Interviewer: The site on this target, the cytoplasmic STAS component of an ABC transporter that maintains outer membrane lipid asymmetry, features a tryptophan on a strand beside a helical surface. The target sequence is MSESLSWMQTGDTLALSGELDQDVLLPLWEMREEAVKGITCIDLSRVSRVDTGGLALLLHLIDLAKKQGNNVTLQG

The starting nanobody, numbered sequentially, is QVQLVESGGGLVQAGDSLRLSCAASGRTSSLLRVAWFRQAPGKEREFVAAINTIDGSTYYADSVRGRFTISKDNAKNTVNLRMNSLKSEDTAIYYCAAAQHNLPSVLRKVKGYYYWGQGTQVTVSS

Modelled complex:
């Protein structure tokens, strides 16, 4: 049922896989600054579910990338 | 939850070979990178080797390149470290570590790994 969250940088894209929910987001939260380094796109095409905690994390990742000088677009 | 258990440590003489195994259990499908770190007495935990579980790419610390080989056994769901030409300076506790990401900026850093085993002792006598 619940899939673990994983993420991968390829070029300037951060691809997320699995579920973005409060039960599995802590590892990505702890890596958030490294995860968005140099990123201009977050790919959600492999994300199966997003809850309120997951949405908050996504908004924070976008804000962190913007503070690093990058406009981030969402795909999928 | 993921559990990592190391095995294969022991006491050997300089020049000998040793094989460490890291068995992963639990929600292991999200693990994109597995690494070995080691910690000698009085020193910080240092990177030894890593493998990308998706494409099989491997990475080594300069001090072990050419002597150690990291590999993955998909059938047993283990990651192994073959250590050849062991030296006394290889004496350490060896830790298996795993992460749900392949971020290159933290590949060689302790903070890049979320799951850790309890370690296995390797002692190389001269």
């Amino acid at each position: 049922m619940s899939e673990s969250l994983s993420w991968m940088q390829t070029g300037d894209t951060l691809a997320l896989s699995g579920e973005l929910d409060q039960d599995v987001l802590l590892p990505l939260w702890e890596m958030r600054e490294e995860a968005v380094k140099g990123i201009t796109c977050i790919d959600l095409s492999r994300v199966s579910r997003v809850d309120t905690g997951g949405l908050a994390l996504l908004l924070h990742l976008i804000d962190l990338a913007k503070k690093q000088g990058n406009n981030v677009t969402l795909q999928g | 939850q993921v559990q990592l258990v190391e095995s294969g440590g022991g006491l050997v003489q300089a020049g000998d070979s040793l094989r460490l195994s890291c068995a992963a259990s639990g929600r292991t499908s999200s693990l994109l990178r597995v690494a070995w770190f080691r910690q000698a007495p009085g020193k910080e935990r240092e990177f030894v080797a890593a493998i990308n579980t998706i494409d099989g790419s491997t990475y080594y610390a300069d001090s072990v390149r050419g002597r150690f080989t990291i590999s993955k056994d998909n059938a047993k769901n283990t990651v192994n470290l073959r250590m050849n030409s062991l030296k006394s300076e290889d004496t350490a506790i060896y830790y298996c570590a795993a992460a749900q990401h392949n971020l290159p900026s933290v590949l060689r850093k302790v903070k890049g790994y979320y799951y850790w085993g309890q370690g296995t002792q390797v002692t190389v006598s001269s």

How do they meet?

Designer: Binder Q100, H101 and L103, in CDR3, lie against that tryptophan, target W7, and Q100 shares a backbone hydrogen bond with it. Binder K111 forms a salt bridge with target E34, while CDR1 touches the target's N-terminal stretch. Every structure and outcome here is a computed prediction, with no binding measured.

Interviewer: The first round tries Q100W+H101W. How does it fare?

Designer: The calculation strongly disfavors it. Both original residues rest on target W7, and with two tryptophans no reliable complex emerges. Crowding is plausible, though neither change is tested alone.

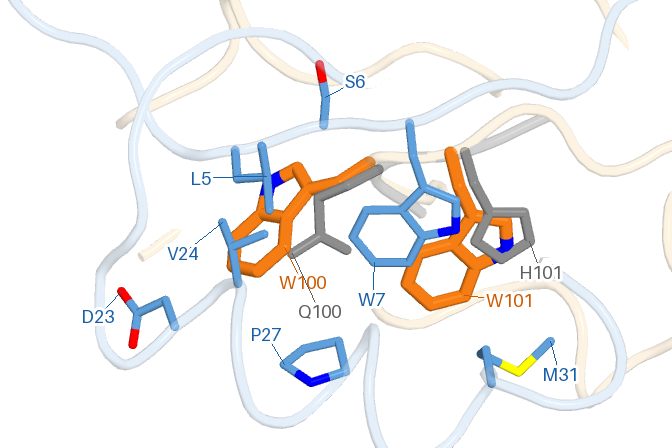
Q100W+H101W is shown near target W7, P27 and M31, with old side chains gray, new ones orange and target residues blue. In every panel, a dashed line is a polar contact in that particular model; the discussion ignores those that don't recur across predictions.

Interviewer: And S30N+Y114F?

Designer: The pair is favored and becomes the running best. In CDR3, F114 keeps the tyrosine's contact with target P27 and adds M31, nonpolar partners that may suit a ring without a hydroxyl. N30, in CDR1, only grazes target S4, where serine packed. Binder N102 gains a backbone hydrogen bond to W7.

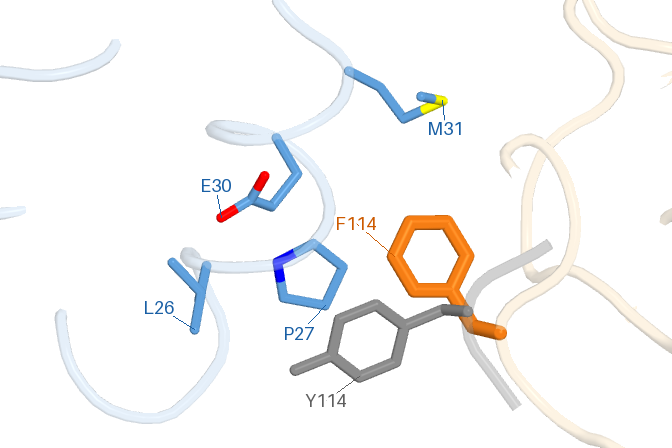
Y114F appears with target L26, P27, E30 and M31.

Interviewer: What about G112Q+F114Y?

Designer: It is heavily disfavored, with no dependable placement. Binder G112 skims target M31, so a side chain there may lack room, but the restored hydroxyl at 114 could contribute.

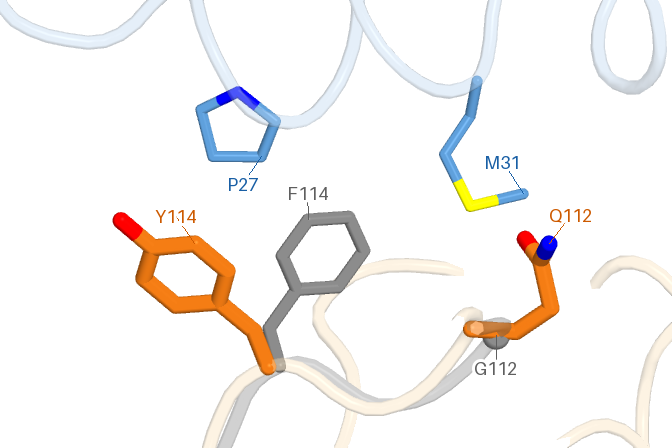
G112Q+F114Y is drawn beside target P27 and M31.

Interviewer: Next is L32F+L103W.

Designer: The calculation disfavors that by a wide margin. Binder L32, in CDR1, sits on target M8, and L103 nestles among W7, E34 and A35. The aromatic rings may be too large, although the uncertain structure cannot show a clash.

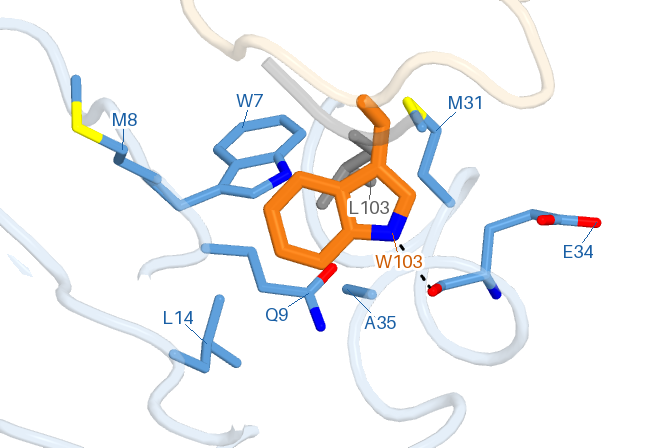
L103W is shown among target W7, E34 and A35.

Interviewer: How does P104Y+F114W compare?

Designer: The calculation rates it about level, so the running best stays. Tyrosine at 104 loses the proline's contact with target Q9. W114 keeps target P27 and trades M31 for E30. A gain and a loss might cancel, or both changes might matter little.

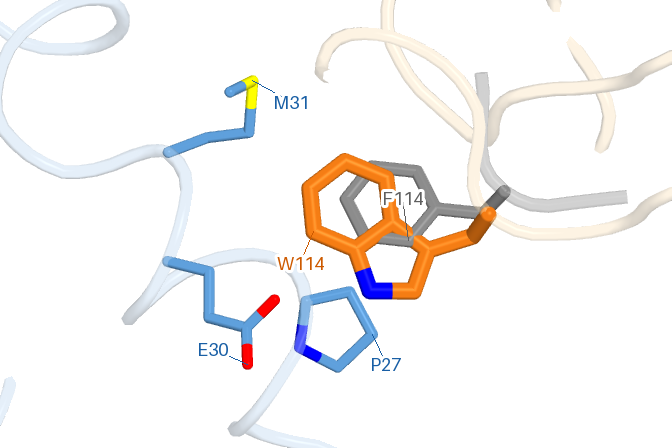
F114W appears against target P27, E30 and M31.

Interviewer: And L32V+L103R?

Designer: Sharply disfavored, without a convincing complex. Valine shortens the side chain that reaches target M8, while arginine brings charge to the leucine's spot beside W7 and A35. Having target E34 nearby evidently does not rescue the pair.

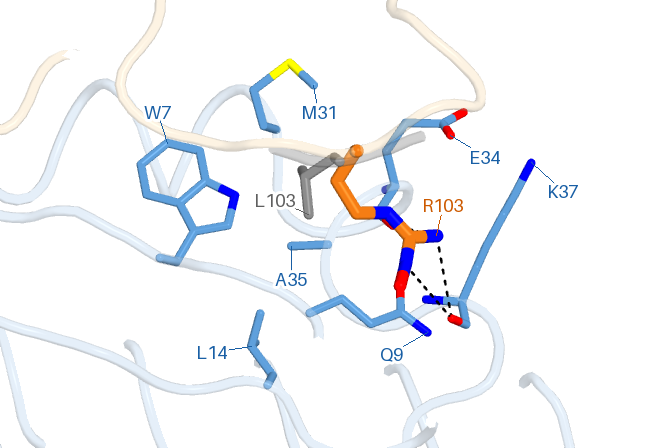
L103R is drawn near target W7, E34 and A35.

Interviewer: What happens with R27S+H101L?

Designer: It too is strongly disfavored, and its placement is unresolved. Binder R27, in CDR1, only brushes the target's N-terminus, whereas H101 lies on W7. Losing that ring contact is a reasonable suspect, but unproven.

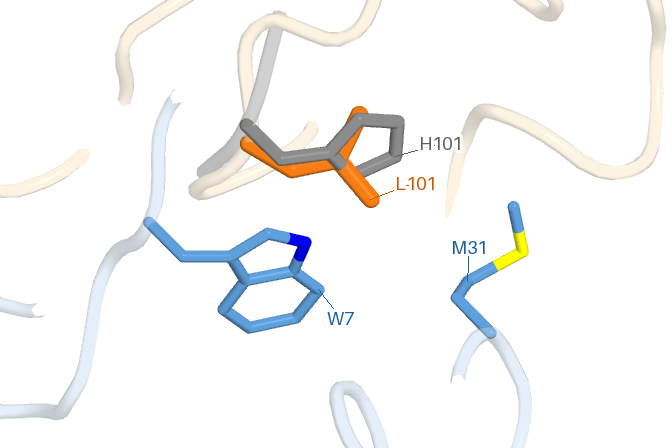
H101L is shown beside target W7 and M31.

Interviewer: Then comes Q100L+F114Y.

Designer: The calculation disfavors it. L100 retains the backbone bond to target W7, which needs no particular side chain, and adds P27. However, Y114 loses target M31, and binder N102 loses its backbone bond to W7. Those losses may outweigh the new packing.

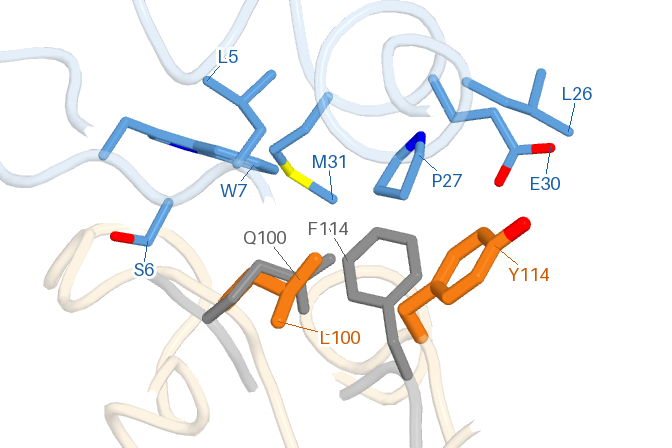
Q100L+F114Y appears with target S6, W7, P27 and M31.

Interviewer: What of L103M+F114I?

Designer: This pair is disfavored as well. Flexible M103 keeps the leucine's partners and adds target Q9 and M31. But I114 hardly reaches P27 and gives up M31, suggesting that a broad ring covers this helical surface better.

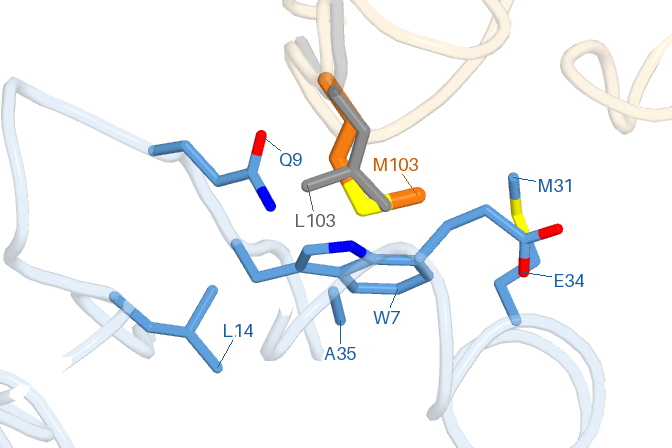
L103M is drawn among target W7, Q9, M31, E34 and A35.

Interviewer: And R27K+L103Y?

Designer: It comes out heavily disfavored, with no trustworthy structure. Lysine preserves the charge at a marginal contact, so tyrosine seems the likelier problem, replacing a compact leucine between target W7 and the helix.

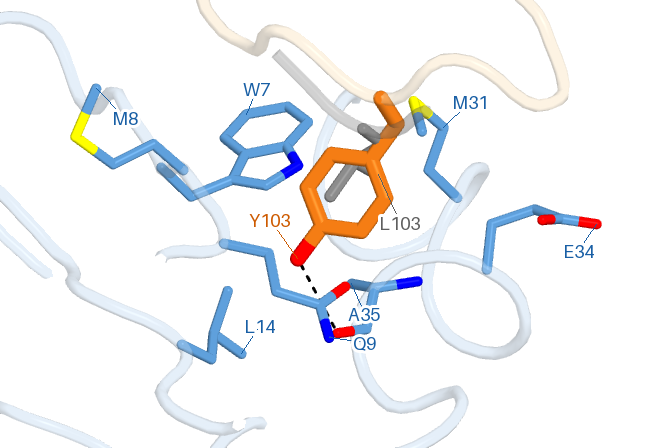
L103Y is shown near target W7, E34 and A35.

Interviewer: Where does Q100L+K111N land?

Designer: It is strongly disfavored and finds no settled position. Binder K111 lies on target M31 and pairs with E34, whereas asparagine is shorter and uncharged. The earlier Q100L design still docks, which casts suspicion on the lost salt bridge.

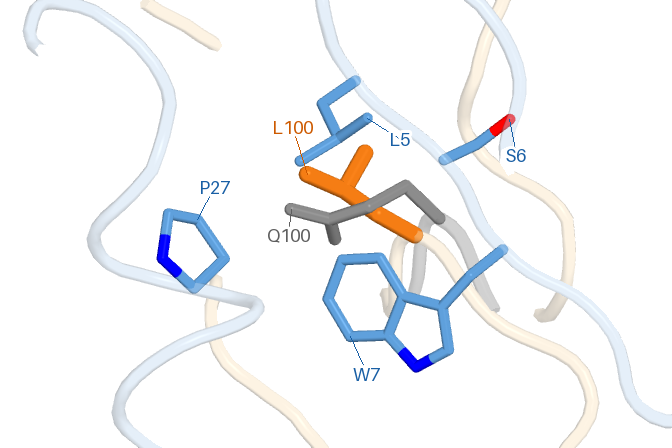
Q100L appears beside target S6, W7 and P27.

Interviewer: Next, N102W+L103I?

Designer: The calculation disfavors it by a large margin. W102 keeps the backbone bond to target W7, adds one to Q9 and covers M8. I103 adds target Q9 and M31 to the leucine's partners. These richer contacts do not explain the drop.

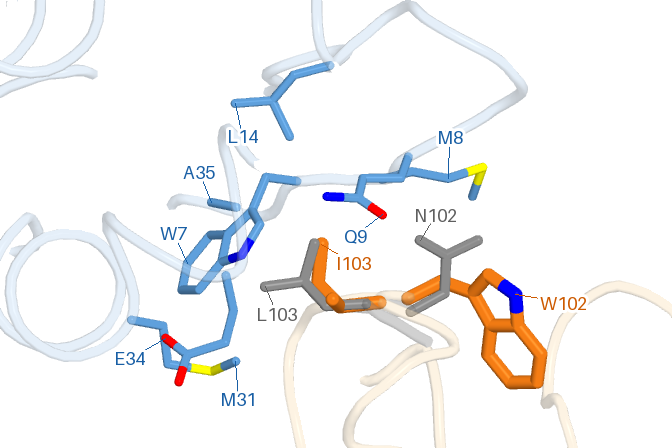
N102W+L103I is drawn with target W7, M8, Q9 and M31.

Interviewer: How about N52D+F114W?

Designer: That is favored and becomes the running best. W114 exchanges target M31 for L26 and E30 while holding P27, spreading its larger ring along the helix. Position 52, in CDR2, has no steady target contact before or after. Since F114W comes out level alongside P104Y, the accompanying change seems to matter, and tryptophan cannot take sole credit.

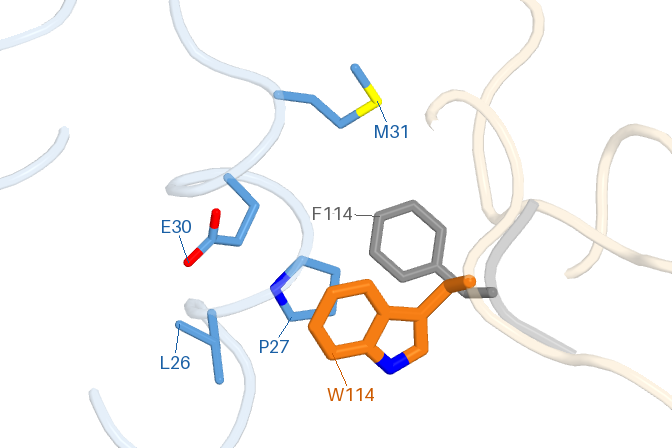
F114W is shown against target L26, P27, E30 and M31.

Interviewer: And N102H+K111V?

Designer: Strongly disfavored. H102 keeps target M8 and bonds through its backbone to W7 and Q9, but V111 merely grazes M31 and cannot form the salt bridge with E34. Binder S105 picks up a hydrogen bond to E34, apparently too little compensation.

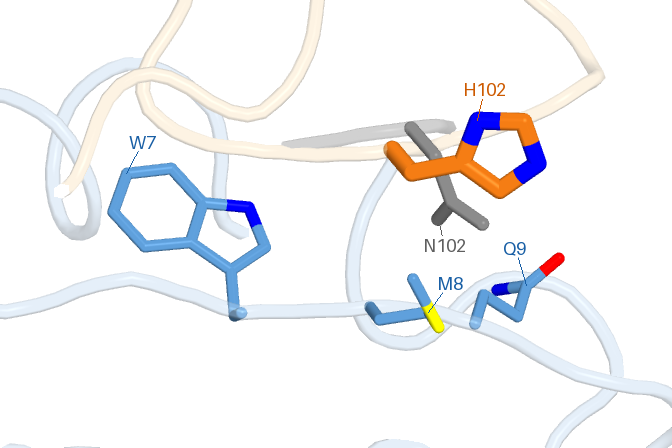
N102H appears beside target W7, M8 and Q9.

Interviewer: What does S29Y+L103I do?

Designer: The calculation disfavors it. Position 29, in CDR1, makes no lasting contact either way. I103 again adds target Q9 and M31, while binder L32 loses target S6 and binder N30 gains it. Isoleucine's branching may fit less well, but the contacts give no clear cause.

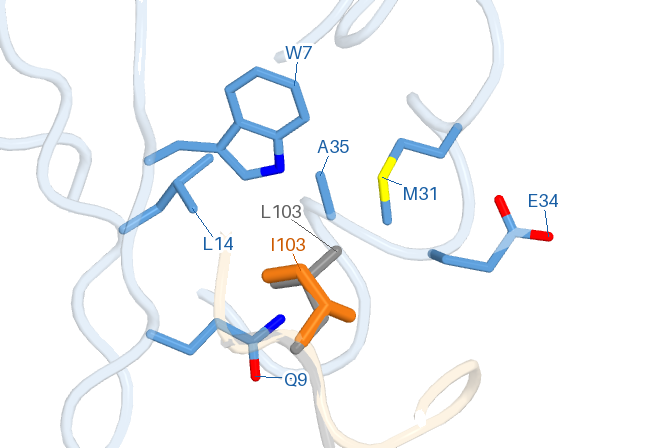
L103I is drawn among target W7, Q9, M31, E34 and A35.

Interviewer: And L32I+S105N?

Designer: The calculation favors it, making it the running best. I32 touches target S6 and M8 just as leucine does. In CDR3, position 105 goes from brushing target E34 to brushing K37. Such small differences leave the gain unexplained.

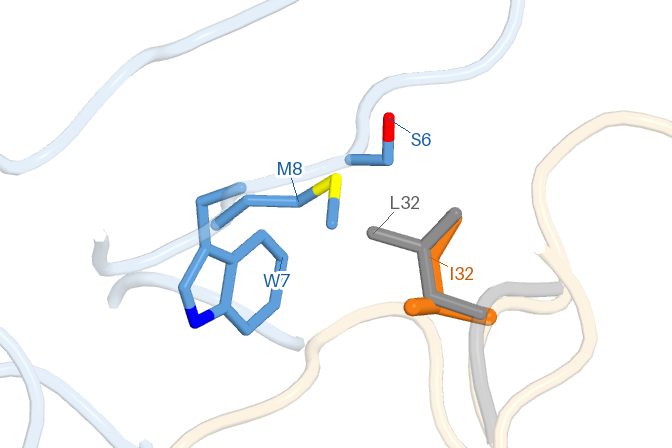
L32I is shown against target S6, W7 and M8.

Interviewer: Which design is best overall?

Designer: That last one, carrying S30N+L32I+N52D+S105N+Y114W. It is strongly favored over the start, though its predicted interface is only moderately confident. Its sequence is QVQLVESGGGLVQAGDSLRLSCAASGRTSNLIRVAWFRQAPGKEREFVAAIDTIDGSTYYADSVRGRFTISKDNAKNTVNLRMNSLKSEDTAIYYCAAAQHNLPNVLRKVKGYWYWGQGTQVTVSS

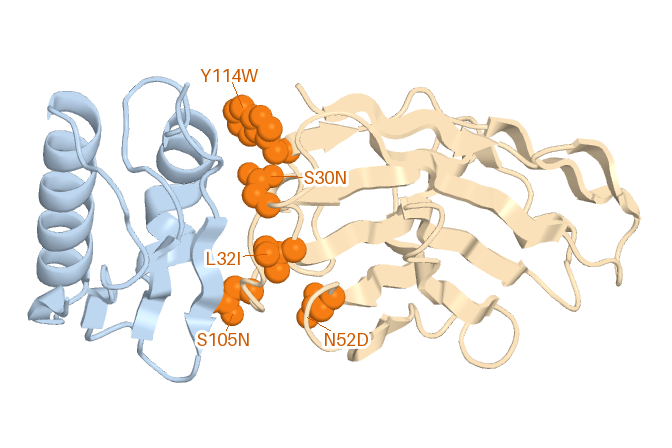
The whole final complex shows the target in pale blue, the binder in pale orange and the side chains that differ from the start as orange spheres.

Interviewer: So what does this target want from a binder?

Designer: The predictions favor a CDR3 that hydrogen-bonds to the target strand's backbone and surrounds W7, keeping binder Q100, H101, N102 and L103. On the helical side, they favor lysine at binder 111 opposite target E34, and an aromatic ring at 114 over target P27, with tryptophan also reaching L26 and E30. A medium-sized aliphatic residue at binder 32 suits target S6 and M8.

Because the changes come in pairs, individual preferences remain inferences. Still, the predictions argue against bulky rings or arginine at 103, crowding around target W7, and giving up the salt bridge. Extra contacts alone are no reason to expect tighter binding.